Mutating a nanobody against the DjlA N-terminal domain

The target is a co-chaperone DjlA N-terminal domain-containing protein.

Target sequence: MAFALLDQIRSIFDGDPGVRKVADDPVLSAELLMLFRMILADGTVSESEMIAFRRICKDAFGIPETSIDAVIEYLNEFGYETNGSQAIALFRDLDVGRRKQLAQHMAEIAKADSQLAETEVRLLRRTLDLLDISPVDVVKPEE

Starting nanobody, numbered sequentially along its chain: DVQLQASGGGSVQAGGSLRLSCVASQNLDSFYSLGWYRQVPGSQRERVALILRDYKLYAGSVEGRFTISRDNAKNSIYLQMNNLKPEDSAVYYCRARGRESYWGQGTQVTVSS

Predicted starting complex, target first:
Amino acid sequence: MAFALLDQIRSIFDGDPGVRKVADDPVLSAELLMLFRMILADGTVSESEMIAFRRICKDAFGIPETSIDAVIEYLNEFGYETNGSQAIALFRDLDVGRRKQLAQHMAEIAKADSQLAETEVRLLRRTLDLLDISPVDVVKPEE
Amino acid sequence: DVQLQASGGGSVQAGGSLRLSCVASQNLDSFYSLGWYRQVPGSQRERVALILRDYKLYAGSVEGRFTISRDNAKNSIYLQMNNLKPEDSAVYYCRARGRESYWGQGTQVTVSS
Repeated sequence: MAFALLDQIRSIFDGDPGVRKVADDPVLSAELLMLFRMILADGTVSESEMIAFRRICKDAFGIPETSIDAVIEYLNEFGYETNGSQAIALFRDLDVGRRKQLAQHMAEIAKADSQLAETEVRLLRRTLDLLDISPVDVVKPEE
Repeated sequence: DVQLQASGGGSVQAGGSLRLSCVASQNLDSFYSLGWYRQVPGSQRERVALILRDYKLYAGSVEGRFTISRDNAKNSIYLQMNNLKPEDSAVYYCRARGRESYWGQGTQVTVSS
């Protein structure tokens, strides 16, 4: 289901290597969609949250800086096709390390402007519950 | 039901400026994504500029020349287009995206050399 949509979208954005990397990886697509939706949740979105998102794309997922705007446009155009429940379902079957990684990225974005929006905290808590991740694993990353 | 009314297009010579406007029938804060797109006949519609809440993105071909903005009191989205080039000629569409995606009717921009 999500795979078929990603193949269709890939043909539209065929020229950008970062978009292709995301579109070819359903788990990566789902992770980026969840982070993107968190940034766009009701309330004020700070520039620092987008800076954190761009850093995660580059540093954690190896998406070239020159591709990140195209990836954001891709998520804005086609993220509607994959709802949050479908994204969570993809993560539920992954190992705990991958599920913890998502939660840590969500927390990083929520903390980016030194204020925790209530909507973002609520979304993070729901995600932890659905993915069976302890809040301790998110608040205290390994030393 | 959301309605978007686009205006401000017209004919200008290369190097000129135009300001596009788009009035929404409801408060802009109900949308997470606001933007301007353009389309030349026979081609796909392409992003020109986008506002994701407070964060702005531009197509590379217009960066430095175009500015997207919003005025919440007037429920309006704007595109200031400076230093226009013939390749900027297109129908320009505004878009507002929340739970659903809404498009304006388009406004023609024609830039002559």

Nothing here is measured in a laboratory: every structure and every effect on binding is a computed prediction.

Is Y32R tolerated without loss of predicted affinity? Yes, and predicted affinity even improves. In the binder's CDR1 loop, Tyr32 rests against target Leu40, whereas Arg32 lies against target Tyr80. The binder's CDR2 loop also gains contacts: Leu52 with target Asn76, Arg53 with target Gly43, and Asp54 through a hydrogen bond to the backbone of target Val45. Removing the ring may let the binder settle more closely. This mutant becomes the parent sequence, the best design so far, on which the next mutant is built and against which it is judged.

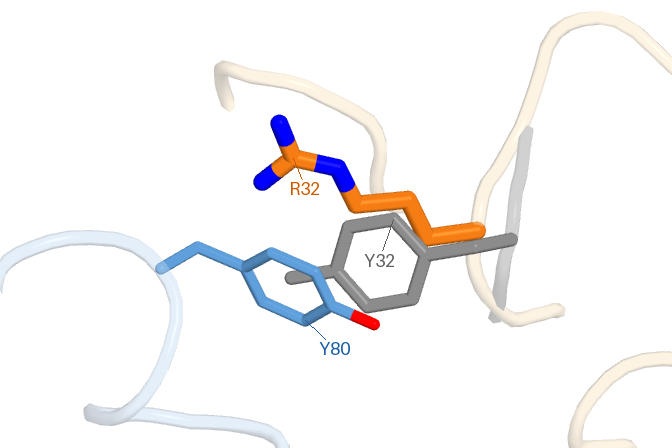
Y32R beside target Tyr80, with the old binder laid onto the new pose, the old side chain gray, the new one orange and target residues blue. Only one of the repeated predictions is pictured each time, with dashes for its possible hydrogen bonds; the text follows the consensus of the predictions, so the two can differ.

Does R32I/R97N disrupt the binder's modelled association with the target? Yes, the model has it weakening. Binder Ile32 still touches target Tyr80. In CDR3, Arg97 forms a salt bridge with target Glu77 and hydrogen bonds to the backbone of Asn76 and Glu77; the shorter, neutral Asn97 keeps only the bond to Asn76. The lost charge pair is a plausible cause, though the two mutations cannot be separated.

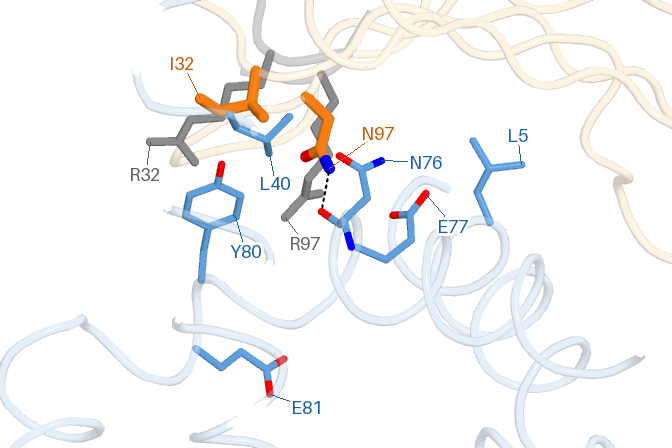
R32I/R97N with target Leu40, Asn76, Glu77, Tyr80 and Glu81.

Is the Y55H mutant a gain or a loss for predicted binding? Seemingly a loss. Tyr55, in the binder's CDR2, sits against target Val45 and Met50 and hydrogen bonds to target Arg54. With histidine, the binder cannot be placed reliably, so its contacts are unknown. The smaller, more polar ring probably cannot both cover the hydrophobic patch and reach the arginine.

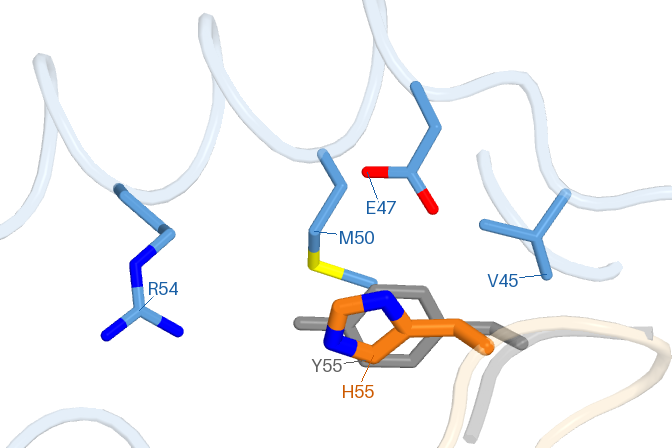
Y55H with target Val45, Glu47, Met50 and Arg54.

Can the binder take D54N/Y55P without losing predicted affinity? No, predicted affinity drops sharply, and no trustworthy complex emerges. In the parent sequence, Asp54 bonds to the backbone of target Val45, next to the contacts of binder Tyr55. Asparagine could in principle keep that bond, but proline removes the aromatic ring and hydroxyl and constrains the loop. Proline is the likelier culprit, although this pair alone cannot prove it.

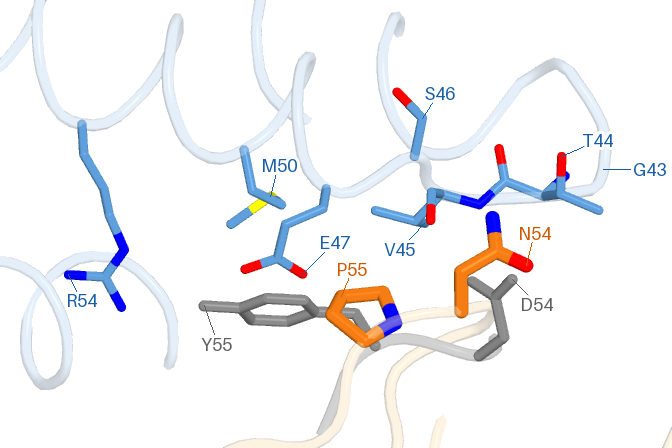
D54N/Y55P laid onto the earlier design's pose, with target Thr44, Val45, Met50 and Arg54.

Does S33T/L57S disrupt the predicted association? Yes, severely. Binder Ser33 in CDR1 hydrogen bonds to target Asn76, and binder Leu57 in CDR2 leans on target Asp69 and Ile72. The mutant's position on the target is too uncertain to read. Threonine adds a methyl group that might crowd the hydrogen bond, while serine removes most of a hydrophobic side chain; either could be responsible.

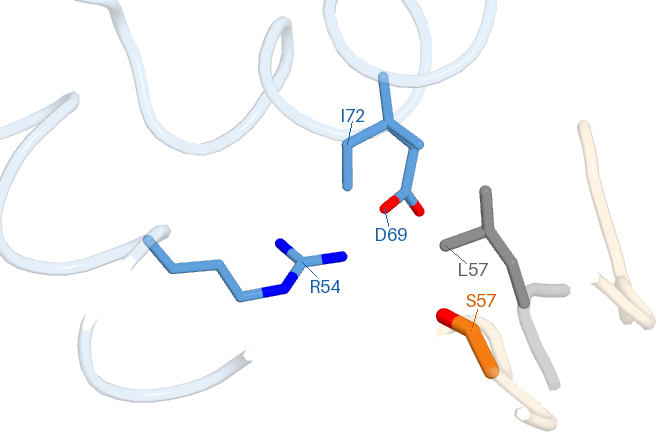
L57S with target Arg54, Asp69 and Ile72.

Would you call L52W/R97W a gain or a loss for modelled binding? Seemingly a heavy loss. Binder Leu52 nestles against target Phe36 and Asn76, and binder Arg97 pairs with target Glu77. With both replaced, the model finds no dependable arrangement. Tryptophan may be too large at 52, and it cannot form a salt bridge at 97, but the blame cannot be divided.

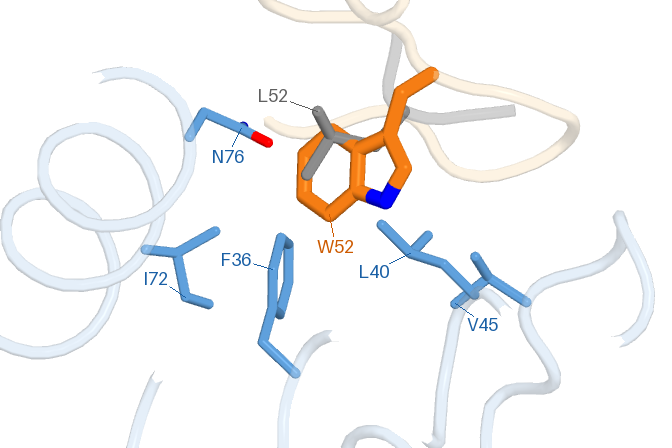
L52W with target Phe36, Leu40, Val45, Ile72 and Asn76.

Is L52I/D54N tolerated without loss of predicted affinity? Yes, and affinity is even expected to rise. Binder Ile52 keeps leucine's contacts with target Phe36 and Asn76 and adds Leu40. Binder Asn54 keeps the hydrogen bond to the target Val45 backbone and now also rests against Thr44 and Val45, while binder Tyr55 reaches target Ile72. These modest changes in branching and charge appear to tighten the fit of CDR2, though neither earns the credit alone. Both are carried into the new parent sequence.

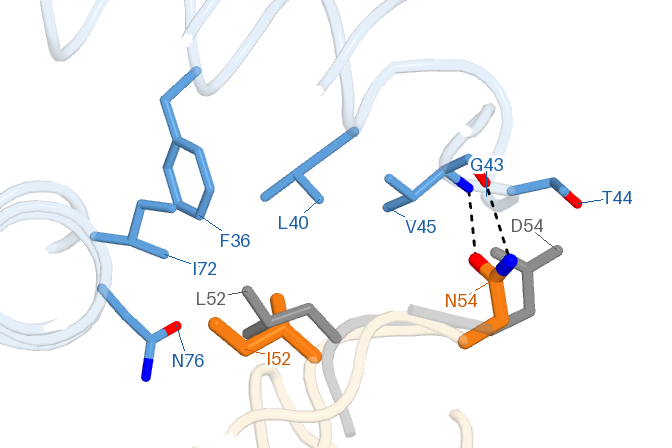
L52I/D54N with target Phe36, Leu40, Thr44, Val45 and Asn76.

Does R32G disrupt the modelled association? No, it is predicted to be essentially unaffected. Without a side chain, binder Gly32 only grazes target Tyr80. Binder Arg97 picks up a contact with that ring while giving up its packing and backbone bond with target Glu77, and binder framework residue Tyr37 gains a hydrogen bond to target Glu73. The arginine at 32 thus seems dispensable, but with nothing gained it stays in the parent sequence.

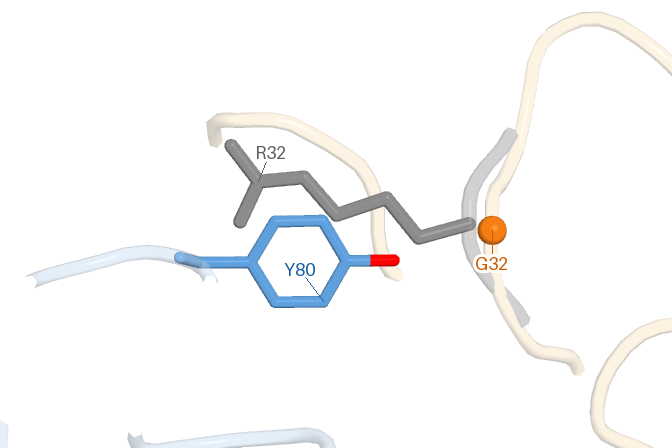
R32G with target Tyr80.

Is R32W a gain or a loss for predicted binding? Seemingly a loss. Binder Trp32 touches target Leu40 as well as the Tyr80 that arginine touches, so the contacts do not explain the decline. A large, rigid ring may be awkward to accommodate here, and touching more of the target need not mean fitting it better.

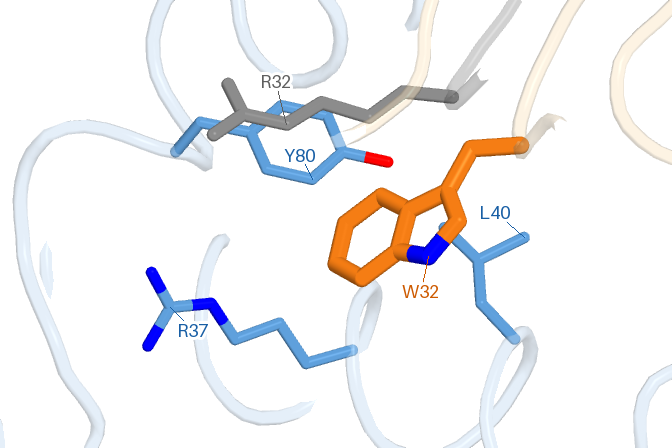
R32W with target Arg37, Leu40 and Tyr80.

Is Y55R tolerated without loss of predicted affinity? No, much of the predicted affinity is lost. Binder Tyr55 by now contacts target Val45, Met50 and Ile72 and bonds to target Arg54; with arginine, no credible placement is found. A positive charge would face both hydrophobic side chains and another positive charge. Together with the histidine result, this suggests the site needs tyrosine's combination of ring and hydroxyl.

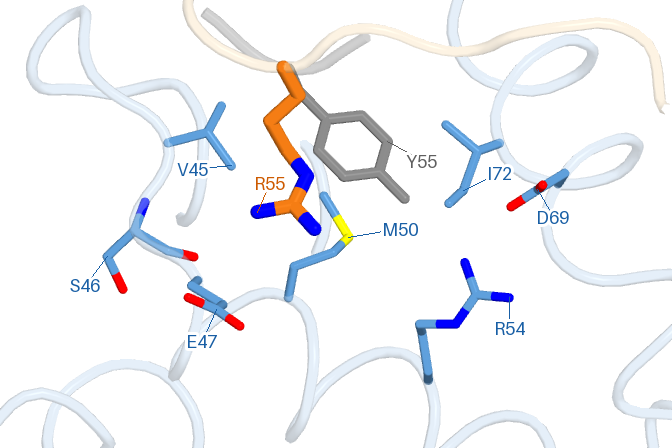
Y55R laid onto the earlier design's pose, with target Val45, Met50, Arg54, Asp69 and Ile72.

Does R32S disrupt the predicted association? No, the model shows about the same binding. Binder Ser32 still meets target Tyr80. Elsewhere, binder Tyr37 gains a hydrogen bond to target Glu73 and binder Tyr55 loses touch with target Ile72. As with glycine, a small residue appears sufficient here. The parent sequence keeps Arg32.

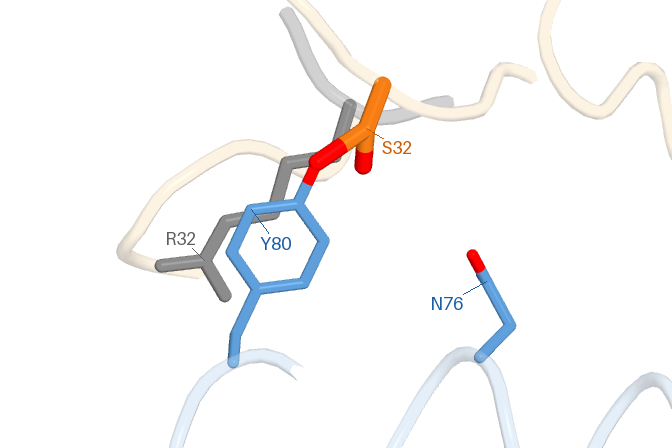
R32S with target Asn76 and Tyr80.

Would you judge L57I a gain or a loss for modelled binding? Seemingly a gain. Binder Ile57 touches the same target residues as leucine, Asp69 and Ile72. The differences lie elsewhere: binder Tyr55 gains a hydrogen bond to target Asp69, while binder Arg97 loses some packing against target Glu77. Isoleucine branches closer to the backbone, which may help position the neighboring tyrosine. This mutant becomes the parent sequence.

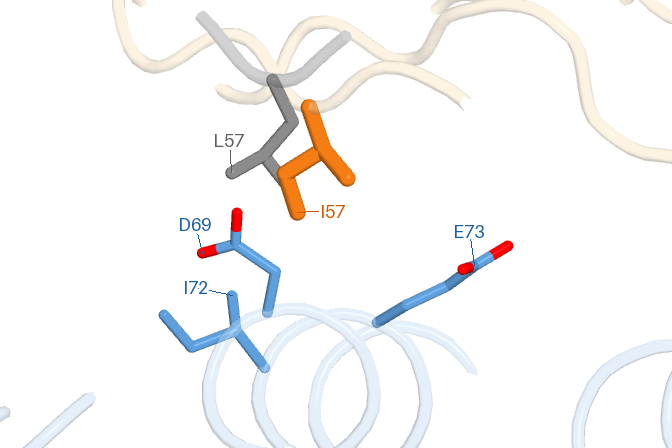
L57I with target Asp69, Ile72 and Glu73.

Can the reversal I52L be made without losing predicted affinity? No, predicted affinity falls steeply. Binder Leu52 keeps target Phe36 and Asn76 but loses the Leu40 contact that isoleucine makes. This isolates one half of the earlier L52I/D54N pair and shows that isoleucine matters in the current parent sequence. Since the two side chains are the same size, shape is the likely reason.

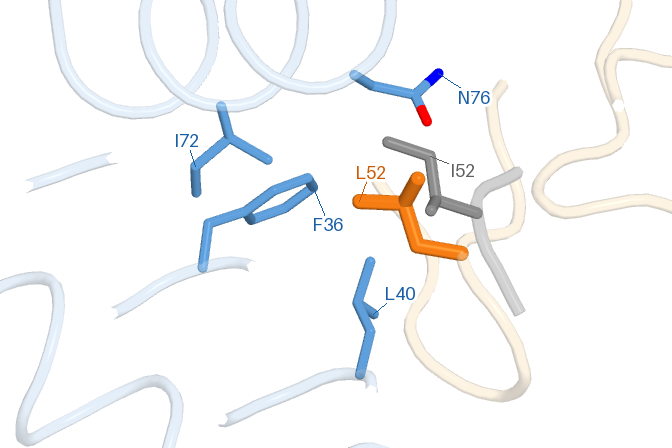
I52L with target Phe36, Leu40, Ile72 and Asn76.

Does R53W disrupt the modelled association? Yes, it is predicted to weaken. Arg53, in the binder's CDR2, lies along target Gly43 and Val45, and tryptophan adds Leu40 and Thr44. Binder Tyr37, Asn54 and Arg97 also gain polar contacts with target Glu73, Thr44 and Glu81, respectively. However, binder Tyr55 loses its bond to target Asp69, and both it and binder Ile57 part from target Ile72. The bulky ring may shift CDR2 away from contacts worth more than the new ones.

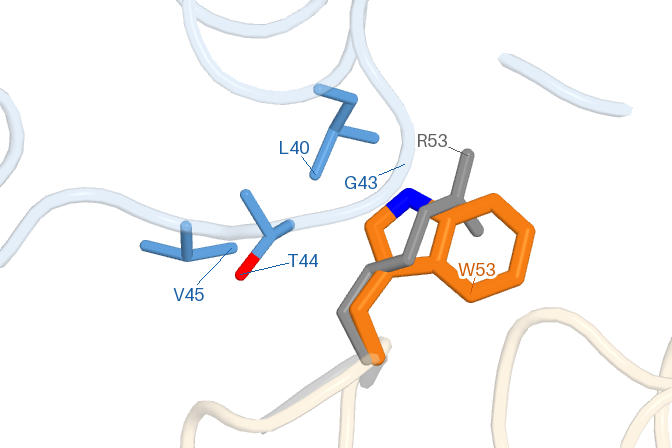
R53W with target Leu40, Gly43, Thr44 and Val45.

Is R32L/N54I a gain or a loss for predicted binding? Seemingly a large loss. Binder Leu32 stays against target Tyr80. Binder Ile54 touches target Val45 but lacks asparagine's hydrogen bond to its backbone, and binder Tyr55 slips off Val45 too. New contacts from binder Arg97 to target Asn76 and Glu77 do not compensate. Losing the polar anchor at 54 is a reasonable explanation, but Leu32 may contribute.

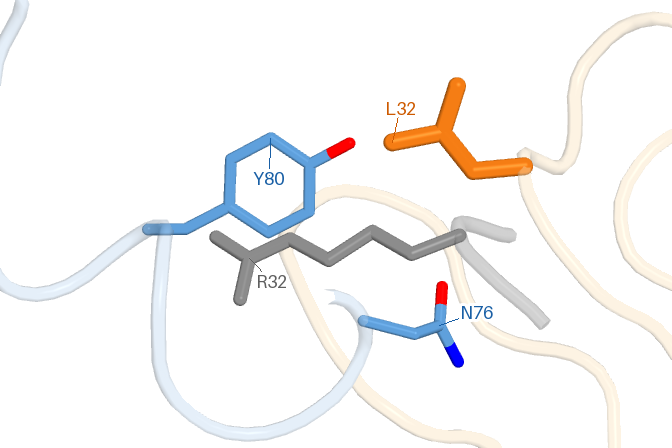
R32L with target Asn76 and Tyr80.

Is R32Y/I57L tolerated without loss of predicted affinity? No, predicted affinity is greatly reduced. Both positions return to their starting residues. Binder Tyr32 touches target Tyr80, as arginine does, while binder Leu57 keeps target Asp69 but loses Ile72. Binder Tyr55 loses its bond to Asp69, although binder Arg97 regains packing against target Glu77. Each mutation undoes an earlier gain, so both probably play a part.

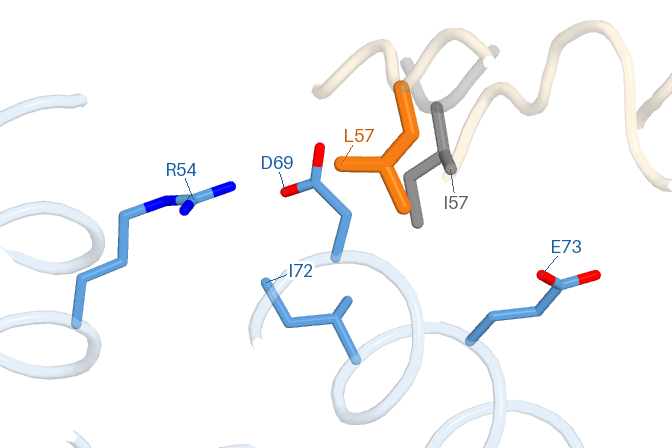
I57L with target Arg54, Asp69, Ile72 and Glu73.

Does R32F disrupt the predicted association? Yes, the model favors it less. Binder Phe32 keeps the contact with target Tyr80, and binder Arg97 gains a backbone bond to target Asn76 and packing against Glu77, so the contacts offer no explanation. The result does fit a pattern: tyrosine, tryptophan and phenylalanine each fare worse than arginine here, while glycine and serine match it.

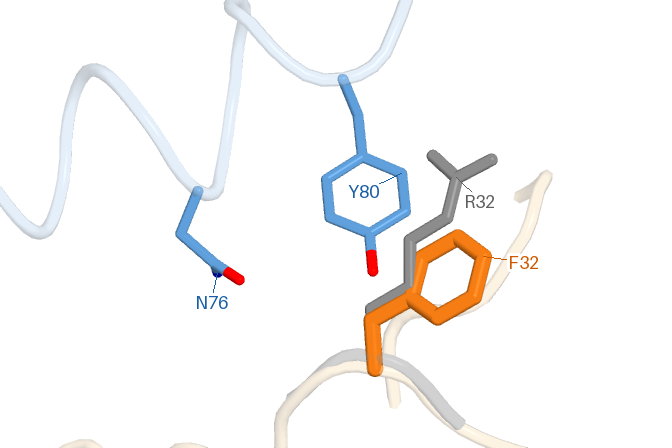
R32F with target Asn76 and Tyr80.

Would you call I52Y/I57R a gain or a loss for modelled binding? Seemingly a severe loss. Binder Ile52 fits against target Phe36, Leu40 and Asn76, and binder Ile57 against target Asp69 and Ile72. The mutant cannot be positioned with any certainty. Arginine might have paired with Asp69, but both replacements are larger and more polar than isoleucine, and either could spoil a close fit.

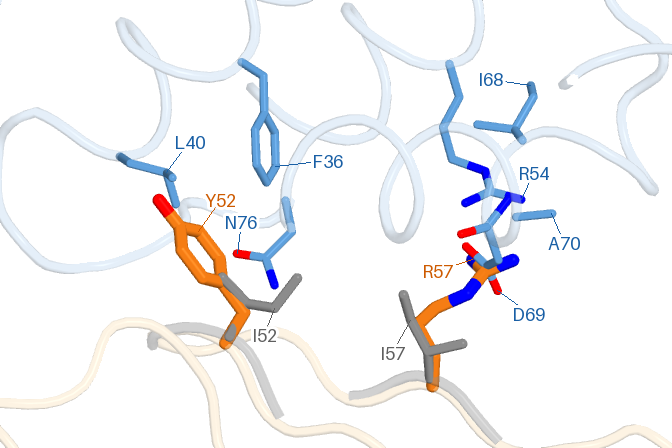
I52Y/I57R laid onto the earlier design's pose, with target Phe36, Leu40, Arg54, Asp69 and Asn76.

The best design overall carries Y32R/L52I/D54N/L57I. It is predicted to bind far better than the starting nanobody, though confidence in its modelled interface is only moderate.

Final sequence: DVQLQASGGGSVQAGGSLRLSCVASQNLDSFRSLGWYRQVPGSQRERVALIIRNYKIYAGSVEGRFTISRDNAKNSIYLQMNNLKPEDSAVYYCRARGRESYWGQGTQVTVSS

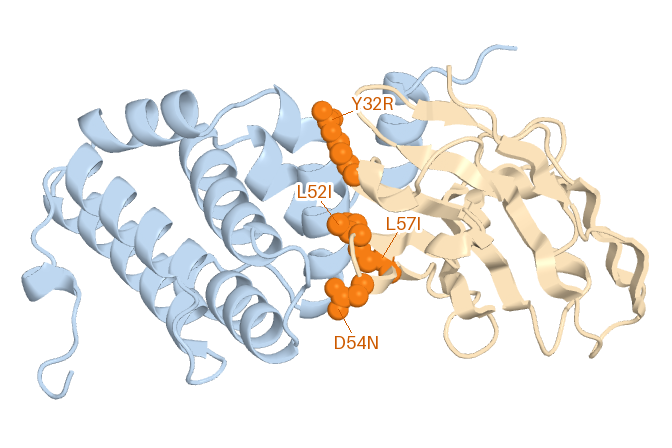
The whole final complex, with the target pale blue, the binder pale orange and the side chains that differ from the start as orange spheres.

For this target, the predictions favor a closely fitted CDR2. They prefer isoleucine at binder position 52, against target Phe36, Leu40 and Asn76, and at 57, against target Asp69 and Ile72. Between them, tyrosine at 55 covers target Val45, Met50 and Ile72 and hydrogen bonds to target Arg54 and Asp69. Position 54 appears to suit a small polar residue such as asparagine that can bond to the target Val45 backbone, and arginine is preferred to tryptophan at 53.

Around this core, the modelled interface pairs binder Arg95 and Arg97 with target Glu77, binder framework Arg47 with target Glu73, and binder Ser33 with target Asn76; binder Leu50 also rests against Glu73. None of these binder residues is mutated alone, so their individual worth is uncertain. Position 32, beside target Tyr80, accepts arginine, serine or glycine.

The predictions argue against aromatic rings at 32, against replacing Tyr55, and against even the small step from isoleucine to leucine at 52 or 57. They also disfavor adding bulk to gain contacts when those of the CDR2 core are lost in exchange.